# Redesigning an antibody Fv against a VapC toxin

The target was a type II toxin-antitoxin system VapC family toxin from a Hydrogenedentes bacterium.

Target (residues cited without a prefix): MRQVFADTSFYQALLNPADSWHSHAVHFSEQFSETIVTTEQVLTELGALMSRGHWRQVYVDLILELRADPLTRIVPAASEHFSRGFELFTKRPDKYWSITDCISFSIMHQMKIDTALTCDKHFEQAGFQNVLMD

Starting Fv (heavy chain H: and light chain L:, each numbered sequentially): VH: EVQLVESGGGLVQPGGSLRLSCAASGFTISSYLMHWVRQAPGKGLEWVASIYAGNGVTSYADSVKGRFTISADTSKNTAYLQMNSLRAEDTAVYYCARADVSFDSDPNAFDYWGQGTLVTVSS VL: DIQMTQSPSSLSASVGDRVTITCRASQSILSLLAWYQQKPGKAPKLLIYSNSYLQSGVPSRFSGSRSGTDFTLTISSLQPEDFATYYCQQYVSLPFTFGQGTKVEIK

Predicted starting complex, target first:
Amino acid sequence: MRQVFADTSFYQALLNPADSWHSHAVHFSEQFSETIVTTEQVLTELGALMSRGHWRQVYVDLILELRADPLTRIVPAASEHFSRGFELFTKRPDKYWSITDCISFSIMHQMKIDTALTCDKHFEQAGFQNVLMD
Amino acid sequence: EVQLVESGGGLVQPGGSLRLSCAASGFTISSYLMHWVRQAPGKGLEWVASIYAGNGVTSYADSVKGRFTISADTSKNTAYLQMNSLRAEDTAVYYCARADVSFDSDPNAFDYWGQGTLVTVSS
Amino acid sequence: DIQMTQSPSSLSASVGDRVTITCRASQSILSLLAWYQQKPGKAPKLLIYSNSYLQSGVPSRFSGSRSGTDFTLTISSLQPEDFATYYCQQYVSLPFTFGQGTKVEIK
Repeated sequence: MRQVFADTSFYQALLNPADSWHSHAVHFSEQFSETIVTTEQVLTELGALMSRGHWRQVYVDLILELRADPLTRIVPAASEHFSRGFELFTKRPDKYWSITDCISFSIMHQMKIDTALTCDKHFEQAGFQNVLMD
Repeated sequence: EVQLVESGGGLVQPGGSLRLSCAASGFTISSYLMHWVRQAPGKGLEWVASIYAGNGVTSYADSVKGRFTISADTSKNTAYLQMNSLRAEDTAVYYCARADVSFDSDPNAFDYWGQGTLVTVSS
Repeated sequence: DIQMTQSPSSLSASVGDRVTITCRASQSILSLLAWYQQKPGKAPKLLIYSNSYLQSGVPSRFSGSRSGTDFTLTISSLQPEDFATYYCQQYVSLPFTFGQGTKVEIK
């Protein structure tokens, strides 16, 4: 089964019509029929951005829909994911990869996912194919 | 107070061109997604085009893609719709509207609209 | 593209009546639905955004509710100034799309 990893910037592009990648994100969502993998760390980061006003309810609606979607897999938070991501973070002081990026890369390696839905160039630097920005 | 004032409508022959303007006051257009929405006589509302002047992103309905160009001049706080290769089915009242789409604020749908400007395309 | 199906296309009602208008989205739009009122010769006016939030200055007799992808505008006690055409609109993704409208006429 082919899987693609979605990071925070994919969901931001999807939900914001003024985002430069909005139309790409919408088109991908309409045509993609394989599994999208994301993490609780990604969704936590997204939730921090969507805490004000009516965006709070939009976030709640989104999470409920992702949980009900058979084509979305949400990897739960676990100490092992943080530890592996932190290990990568400490080994690459030459990169600007966030701790969230490093957790995502670690999970992608474990699950053998080589493609990402992202506006973040760091995924390409880490050796993953970017299917949103191509 | 927030105002949007459209101008530039009129009678034009098929194949002709027309440029609509939307002069904004009471807010800075670079902070909003600016839209053109049209309404043919006796018909419903149809979204036409959008621009976010903050990053230059534009979007168009399929029915106008390649013929219409939306733009903004932030120094004049004005959005524009250049309409080329006009057809009879483009006859409508054209409204300008704004929407706040920032996660930093509580964005609304189209909270302010102009009065509309009529475009008639006929022989 | 997301289709918005609005019903009824028209209705007749008397002052004081409770009026409901429904709008169905062809796919999920979360809670990102707006309702507009339009009087003849005038621009649309935003009544409700995010399904259930009243725009500033809109009377409390207007309310919005949702069940899944089915959305309802309710006017609890129709007033003379409420005779107009009403449109729903999704604003979750471009192209933004409107329902075809519901004309509310005096009986």

All structures and effects on binding described here were computed predictions, not laboratory measurements.

## 1. H:Leu33Phe + H:Gly54Asp + L:Ser31Pro

In the starting design, H:Leu33 rested against Pro17 and Ala18, H:Gly54 had no stable contact, and L:Ser31 hydrogen-bonded to Asp61. There was reason to expect that these swaps made binding weaker, so the starting design remained the template, meaning the best design so far.

H:Phe33 kept the same partners, H:Asp54 found none, and L:Pro31 traded hydrogen bonding for packing against Gln57, Val58 and Asp61. Proline may have constrained its loop, but the contacts did not identify a cause.

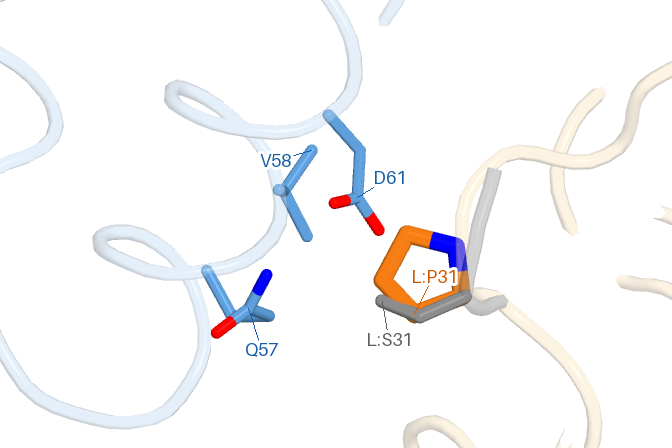
L:Ser31Pro near Gln57, Val58 and Asp61, with the old side chain gray, the new one orange and target residues blue. Only one of the repeated predictions is pictured each time, with dashes for its possible hydrogen bonds; the description keeps to bonds found in a majority of the models.

## 2. H:Val57His + H:Pro107Ala + L:Tyr91Leu

H:Val57 touched Ser20, H:Pro107 lay against His54 and Trp55, and L:Tyr91 had no consistent partner. Compared with the template, these swaps produced looser predicted binding.

H:His57 still met Ser20 and L:Leu91 grazed Pro17, while H:Ala107 lost Trp55 and only brushed His54. Alanine probably covered these aromatic side chains less well than the proline ring had.

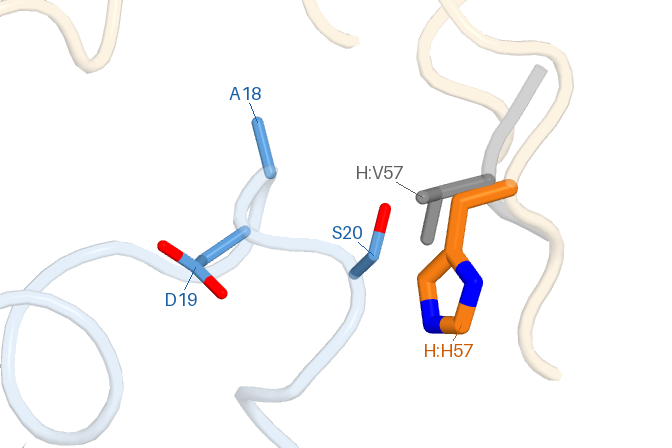
H:Val57His beside Ala18, Asp19 and Ser20.

## 3. H:Pro107Asn + L:Leu30Lys + L:Ser93Trp

H:Pro107 contacted His54 and Trp55, L:Leu30 lay along Asp61 and Glu65, and L:Ser93 skimmed His22 and Val26. With these swaps, modelled binding weakened sharply.

The Fv could no longer be placed reliably, so no new contacts could be read. Lysine looked like a match for the acidic neighbors, but any such attraction failed to rescue the combination.

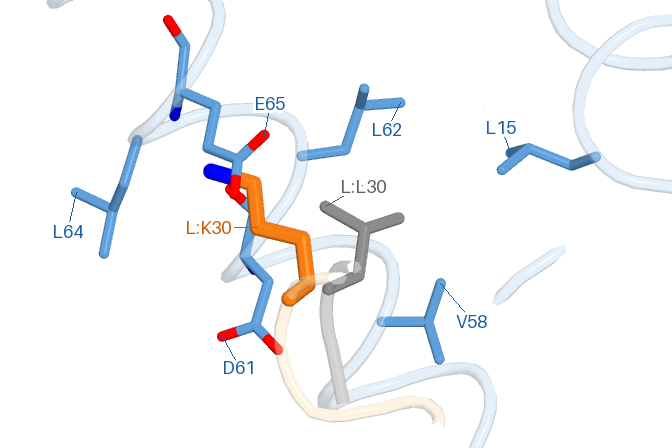
L:Leu30Lys, overlaid on the template's pose, near Val58, Asp61, Leu62 and Glu65.

## 4. H:Pro107Val + L:Ser28Asn

This step replaced the proline against His54 and Trp55 and a serine hydrogen-bonded to Glu65. Per the model, binding moved downward relative to the template.

L:Asn28 kept the hydrogen bond and packed against Glu65, which L:Leu30 no longer touched. H:Val107, like alanine, lost Trp55 and barely reached His54, suggesting that proline's shape mattered more than its hydrophobicity.

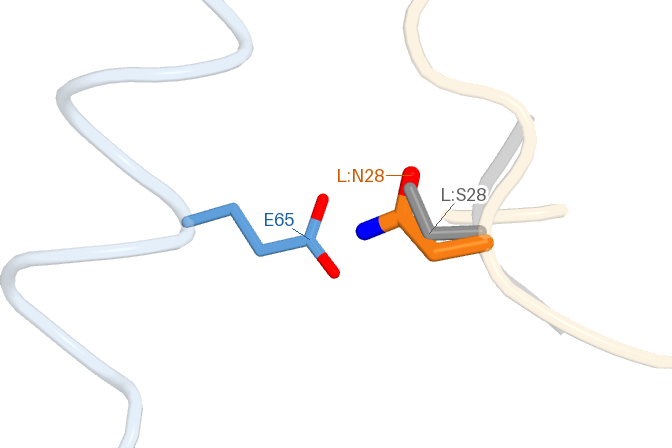
L:Ser28Asn next to Glu65.

## 5. H:Val57His + L:Leu32Phe

H:Val57 sat against Ser20, and L:Leu32 against Val58. There was reason to expect that this pair made binding much weaker.

No dependable bound arrangement emerged. H:His57 had been compatible with a defined pose in step 2, so suspicion fell on the phenylalanine, which may have crowded Val58. Neither swap was tried alone.

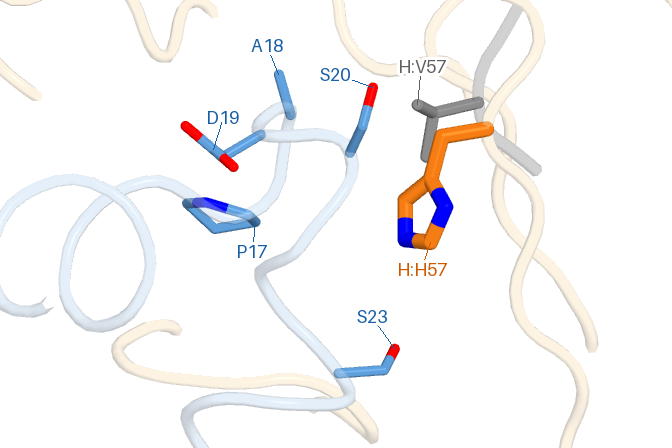
H:Val57His with Pro17, Ala18, Asp19, Ser20 and Ser23.

## 6. H:Phe103Trp + L:Val92Ile

H:Phe103 packed against Leu49 and Trp55, while L:Val92 lightly touched Leu14 and His22. Compared with the template, the swaps produced tighter predicted binding, and both were carried forward.

H:Trp103 kept the old partners and added Gln12, Asn16 and Met50. L:Ile92 gained a glancing contact with Leu15, and the H:Val101 backbone formed a hydrogen bond to Asn16. The larger indole ring probably spanned this partly hydrophobic, partly polar patch more fully.

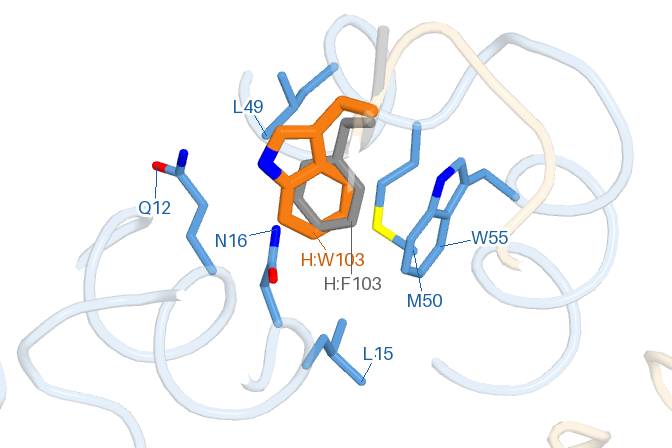
H:Phe103Trp among Gln12, Leu15, Asn16, Leu49, Met50 and Trp55.

## 7. H:Ser102Tyr + H:Trp103Asp + H:Asp104Trp

The H:Ser102 backbone hydrogen-bonded to Trp55, H:Trp103 covered the patch around Leu49 and Met50, and H:Asp104 touched Arg52. With these swaps, predicted binding fell steeply.

The model gave no trustworthy placement. A short, charged aspartate was probably a poor substitute for indole beside hydrophobic residues, and a tryptophan one position along did not compensate.

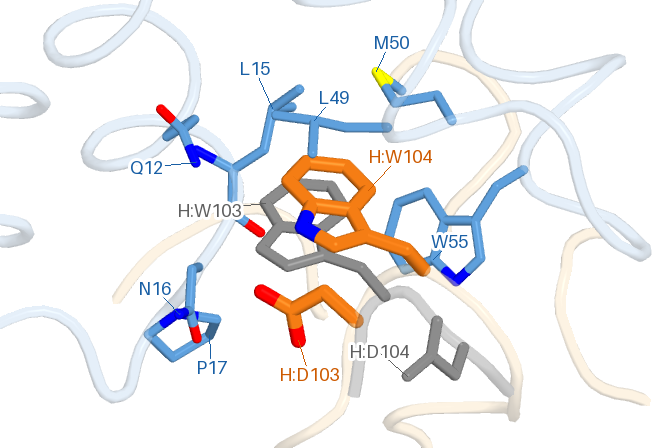
H:Trp103Asp + H:Asp104Trp near Gln12, Asn16, Leu49, Met50 and Trp55.

## 8. H:Val57Ile + H:Ser102Ile + L:Tyr53Thr

H:Val57 met Ser20, H:Ser102 hydrogen-bonded to Trp55 through its backbone, and L:Tyr53 leaned on His54. Per the model, binding after these swaps dropped far below the template's.

The pose was too uncertain to interpret. Branched isoleucine might have distorted the backbone at H:102, or threonine might have left His54 uncovered, but both remained guesses.

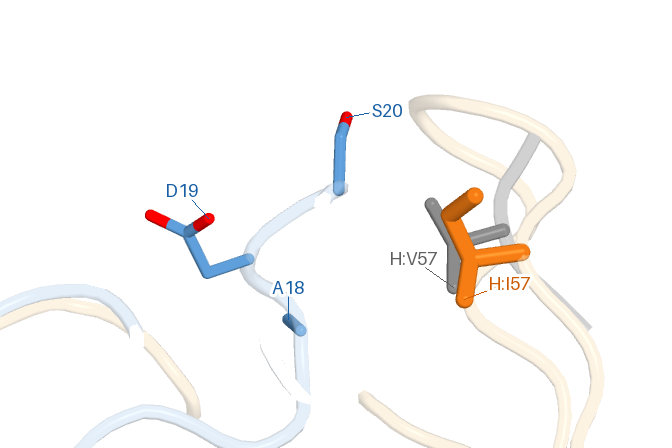
H:Val57Ile beside Ala18, Asp19 and Ser20.

## 9. H:Tyr52Arg + L:Ile92Val + L:Leu94Arg

H:Tyr52 rested on Ala18, and L:Ile92 brushed Leu14, Leu15 and His22. L:Leu94 packed against Pro17 and His22, with a backbone hydrogen bond to the latter. There was reason to expect far weaker binding from these swaps.

The complex could not be modelled with confidence. The long, charged arginines plausibly suited the small nonpolar surface of Pro17 and Ala18 poorly.

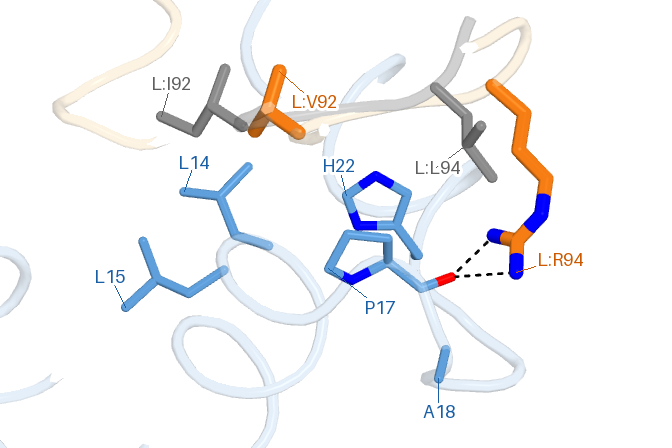
L:Leu94Arg + L:Ile92Val near Leu14, Leu15, Pro17, Ala18 and His22.

## 10. H:Val101Phe + L:Ser93Tyr

H:Val101 touched Ala18 and made a backbone hydrogen bond to Asn16, while L:Ser93 scarcely reached His22 and Val26. Against the template, the pair produced tighter computed binding and was kept.

H:Phe101 retained the hydrogen bond and packed against Asn16, Pro17 and Trp55. L:Tyr93 settled on Leu14 and Val26, and the L:Ile92 backbone gained a hydrogen bond to His22. The rings seemingly filled underused space, outweighing the lost contacts of L:Leu30 with Leu62, L:Ser50 with His54 and L:Leu94 with Pro17.

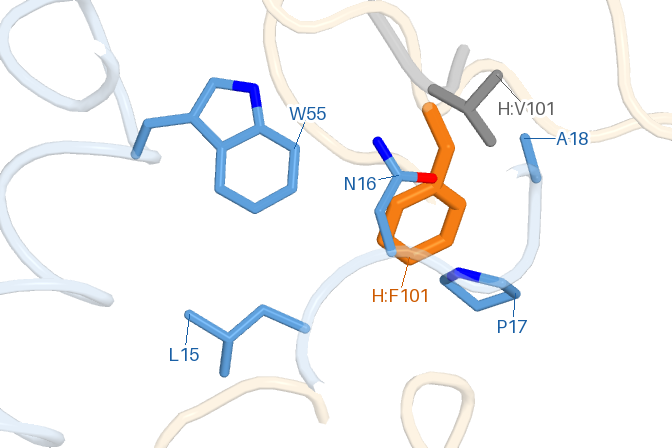
H:Val101Phe among Leu15, Asn16, Pro17, Ala18 and Trp55.

## 11. H:Phe101Leu + H:Pro107Ser

Both original rings touched Trp55, with H:Phe101 also on Asn16 and Pro17, and H:Pro107 on His54. With these swaps, expected binding weakened greatly.

No reliable pose was found. Removing both rings may have stripped too much packing from Trp55, and serine could also have loosened the loop.

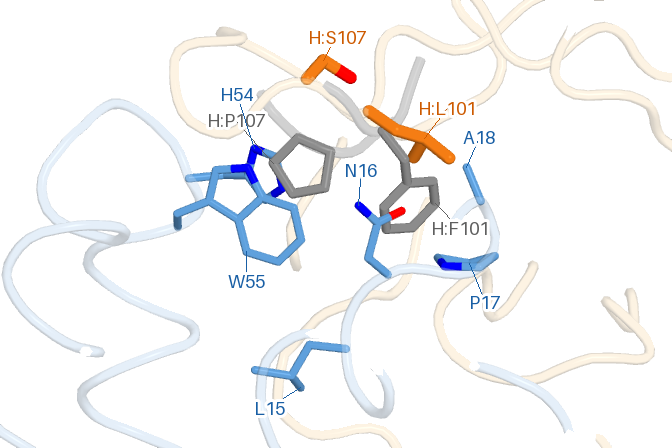
H:Phe101Leu + H:Pro107Ser near Asn16, Pro17, His54 and Trp55.

## 12. H:Val57Ala + L:Ile29Val + L:Ser31Thr

H:Val57 contacted Ser20, L:Ile29 had no lasting target contact, and L:Ser31 hydrogen-bonded to Asp61. Per the model, binding moved upward, and all three swaps entered the template.

H:Ala57 only grazed Ala18, Asp19 and Ser20, and L:Val29 still lacked a partner. L:Thr31 packed against Gln57 instead of bonding to Asp61, so those hydrogen bonds appeared dispensable. L:Ser50 regained its packing against His54. A subtle shift of the light chain may have helped, though the contacts did not clearly explain the gain.

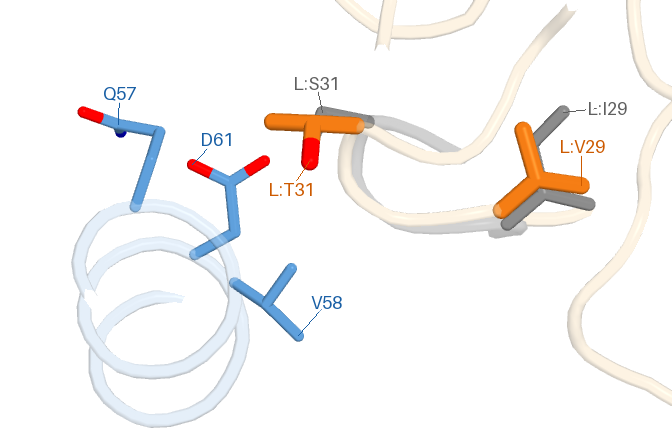
L:Ser31Thr + L:Ile29Val with Gln57, Val58 and Asp61.

## 13. L:Tyr53Lys + L:Tyr93Val

L:Tyr53 lay against His54, and L:Tyr93 against Leu14 and Val26. There was reason to expect that replacing them made binding much weaker.

L:Lys53 still touched His54, while L:Val93 met His22 and Val26 but missed Leu14. Despite some new packing elsewhere, L:Ser50 lost a hydrogen bond to His54, L:Thr31 left Gln57, and H:Phe101 stopped packing against Asn16. Flat aromatic faces probably fitted one or both sites better than their replacements did.

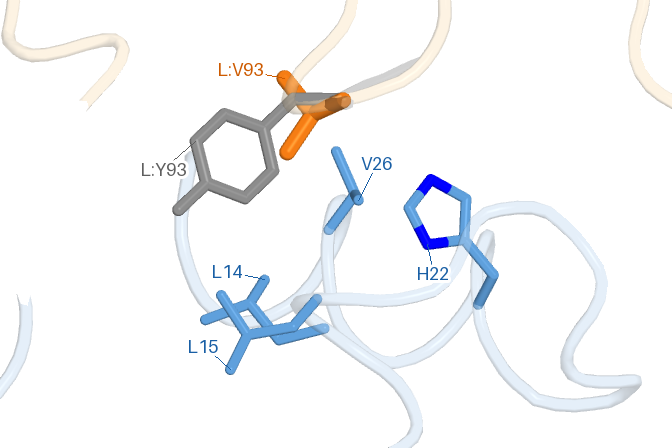
L:Tyr93Val beside Leu14, Leu15, His22 and Val26.

## 14. H:Trp103Phe + L:Ile92Val

H:Trp103 spanned Gln12, Asn16, Leu49, Met50 and Trp55, while L:Ile92 touched Leu15 and hydrogen-bonded to His22 through its backbone. Compared with the template, reversing step 6 produced far looser predicted binding.

H:Phe103 lost Asn16 and Leu49, L:Val92 kept only Leu15, and the hydrogen bond from H:Phe101 to Asn16 disappeared. The larger pair therefore seemed to support backbone hydrogen bonding as well as packing, although their contributions were not separated.

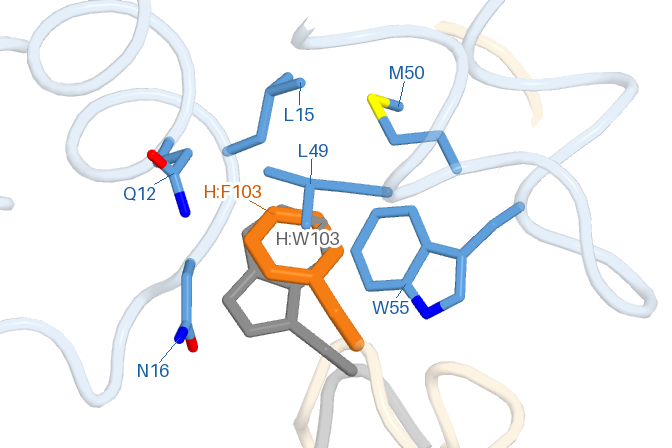
H:Trp103Phe among Gln12, Leu15, Asn16, Leu49, Met50 and Trp55.

## The final design and what the target favored

The best design came from step 12 and was predicted to bind far better than the start, with a confidently modelled interface. It carried H:Val57Ala + H:Val101Phe + H:Phe103Trp + L:Ile29Val + L:Ser31Thr + L:Val92Ile + L:Ser93Tyr.

Final Fv: VH: EVQLVESGGGLVQPGGSLRLSCAASGFTISSYLMHWVRQAPGKGLEWVASIYAGNGATSYADSVKGRFTISADTSKNTAYLQMNSLRAEDTAVYYCARADFSWDSDPNAFDYWGQGTLVTVSS VL: DIQMTQSPSSLSASVGDRVTITCRASQSVLTLLAWYQQKPGKAPKLLIYSNSYLQSGVPSRFSGSRSGTDFTLTISSLQPEDFATYYCQQYIYLPFTFGQGTKVEIK

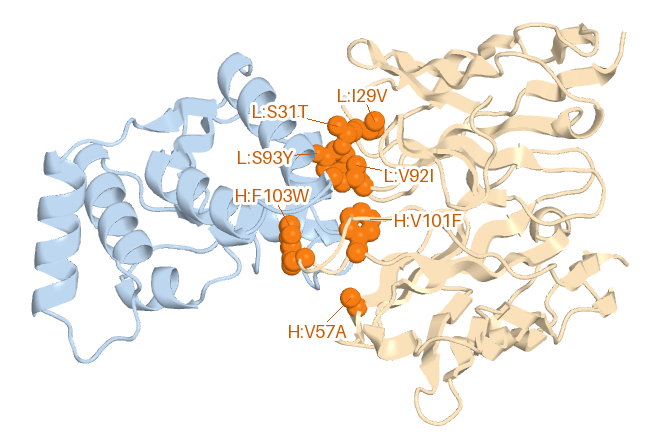
The whole final complex, with the target pale blue, the binder pale orange and side chains changed from the start as orange spheres.

The predictions favored rings around Trp55: tryptophan at H:103 reaching Leu49 and Met50, phenylalanine at H:101 over Asn16 and Pro17, and proline at H:107 beside His54. In the light chain, they favored isoleucine at L:92 against Leu15 and tyrosine at L:93 against Leu14 and Val26, with L:Tyr53 retained on His54. Alanine sufficed at H:57, and threonine at L:31.

Backbone hydrogen bonds to Asn16, His22 and Trp55 accompanied this packing. The acidic Asp61 and Glu65 were met by a salt bridge from L:Arg66 and a hydrogen bond from L:Ser28, respectively.

The predictions disfavored combinations that replaced H:Pro107, enlarged H:Ser102 or L:Leu32, or put charge at H:52, H:103, L:53 or L:94. Because swaps always came in groups, these cautions applied more firmly to the combinations than to any single residue.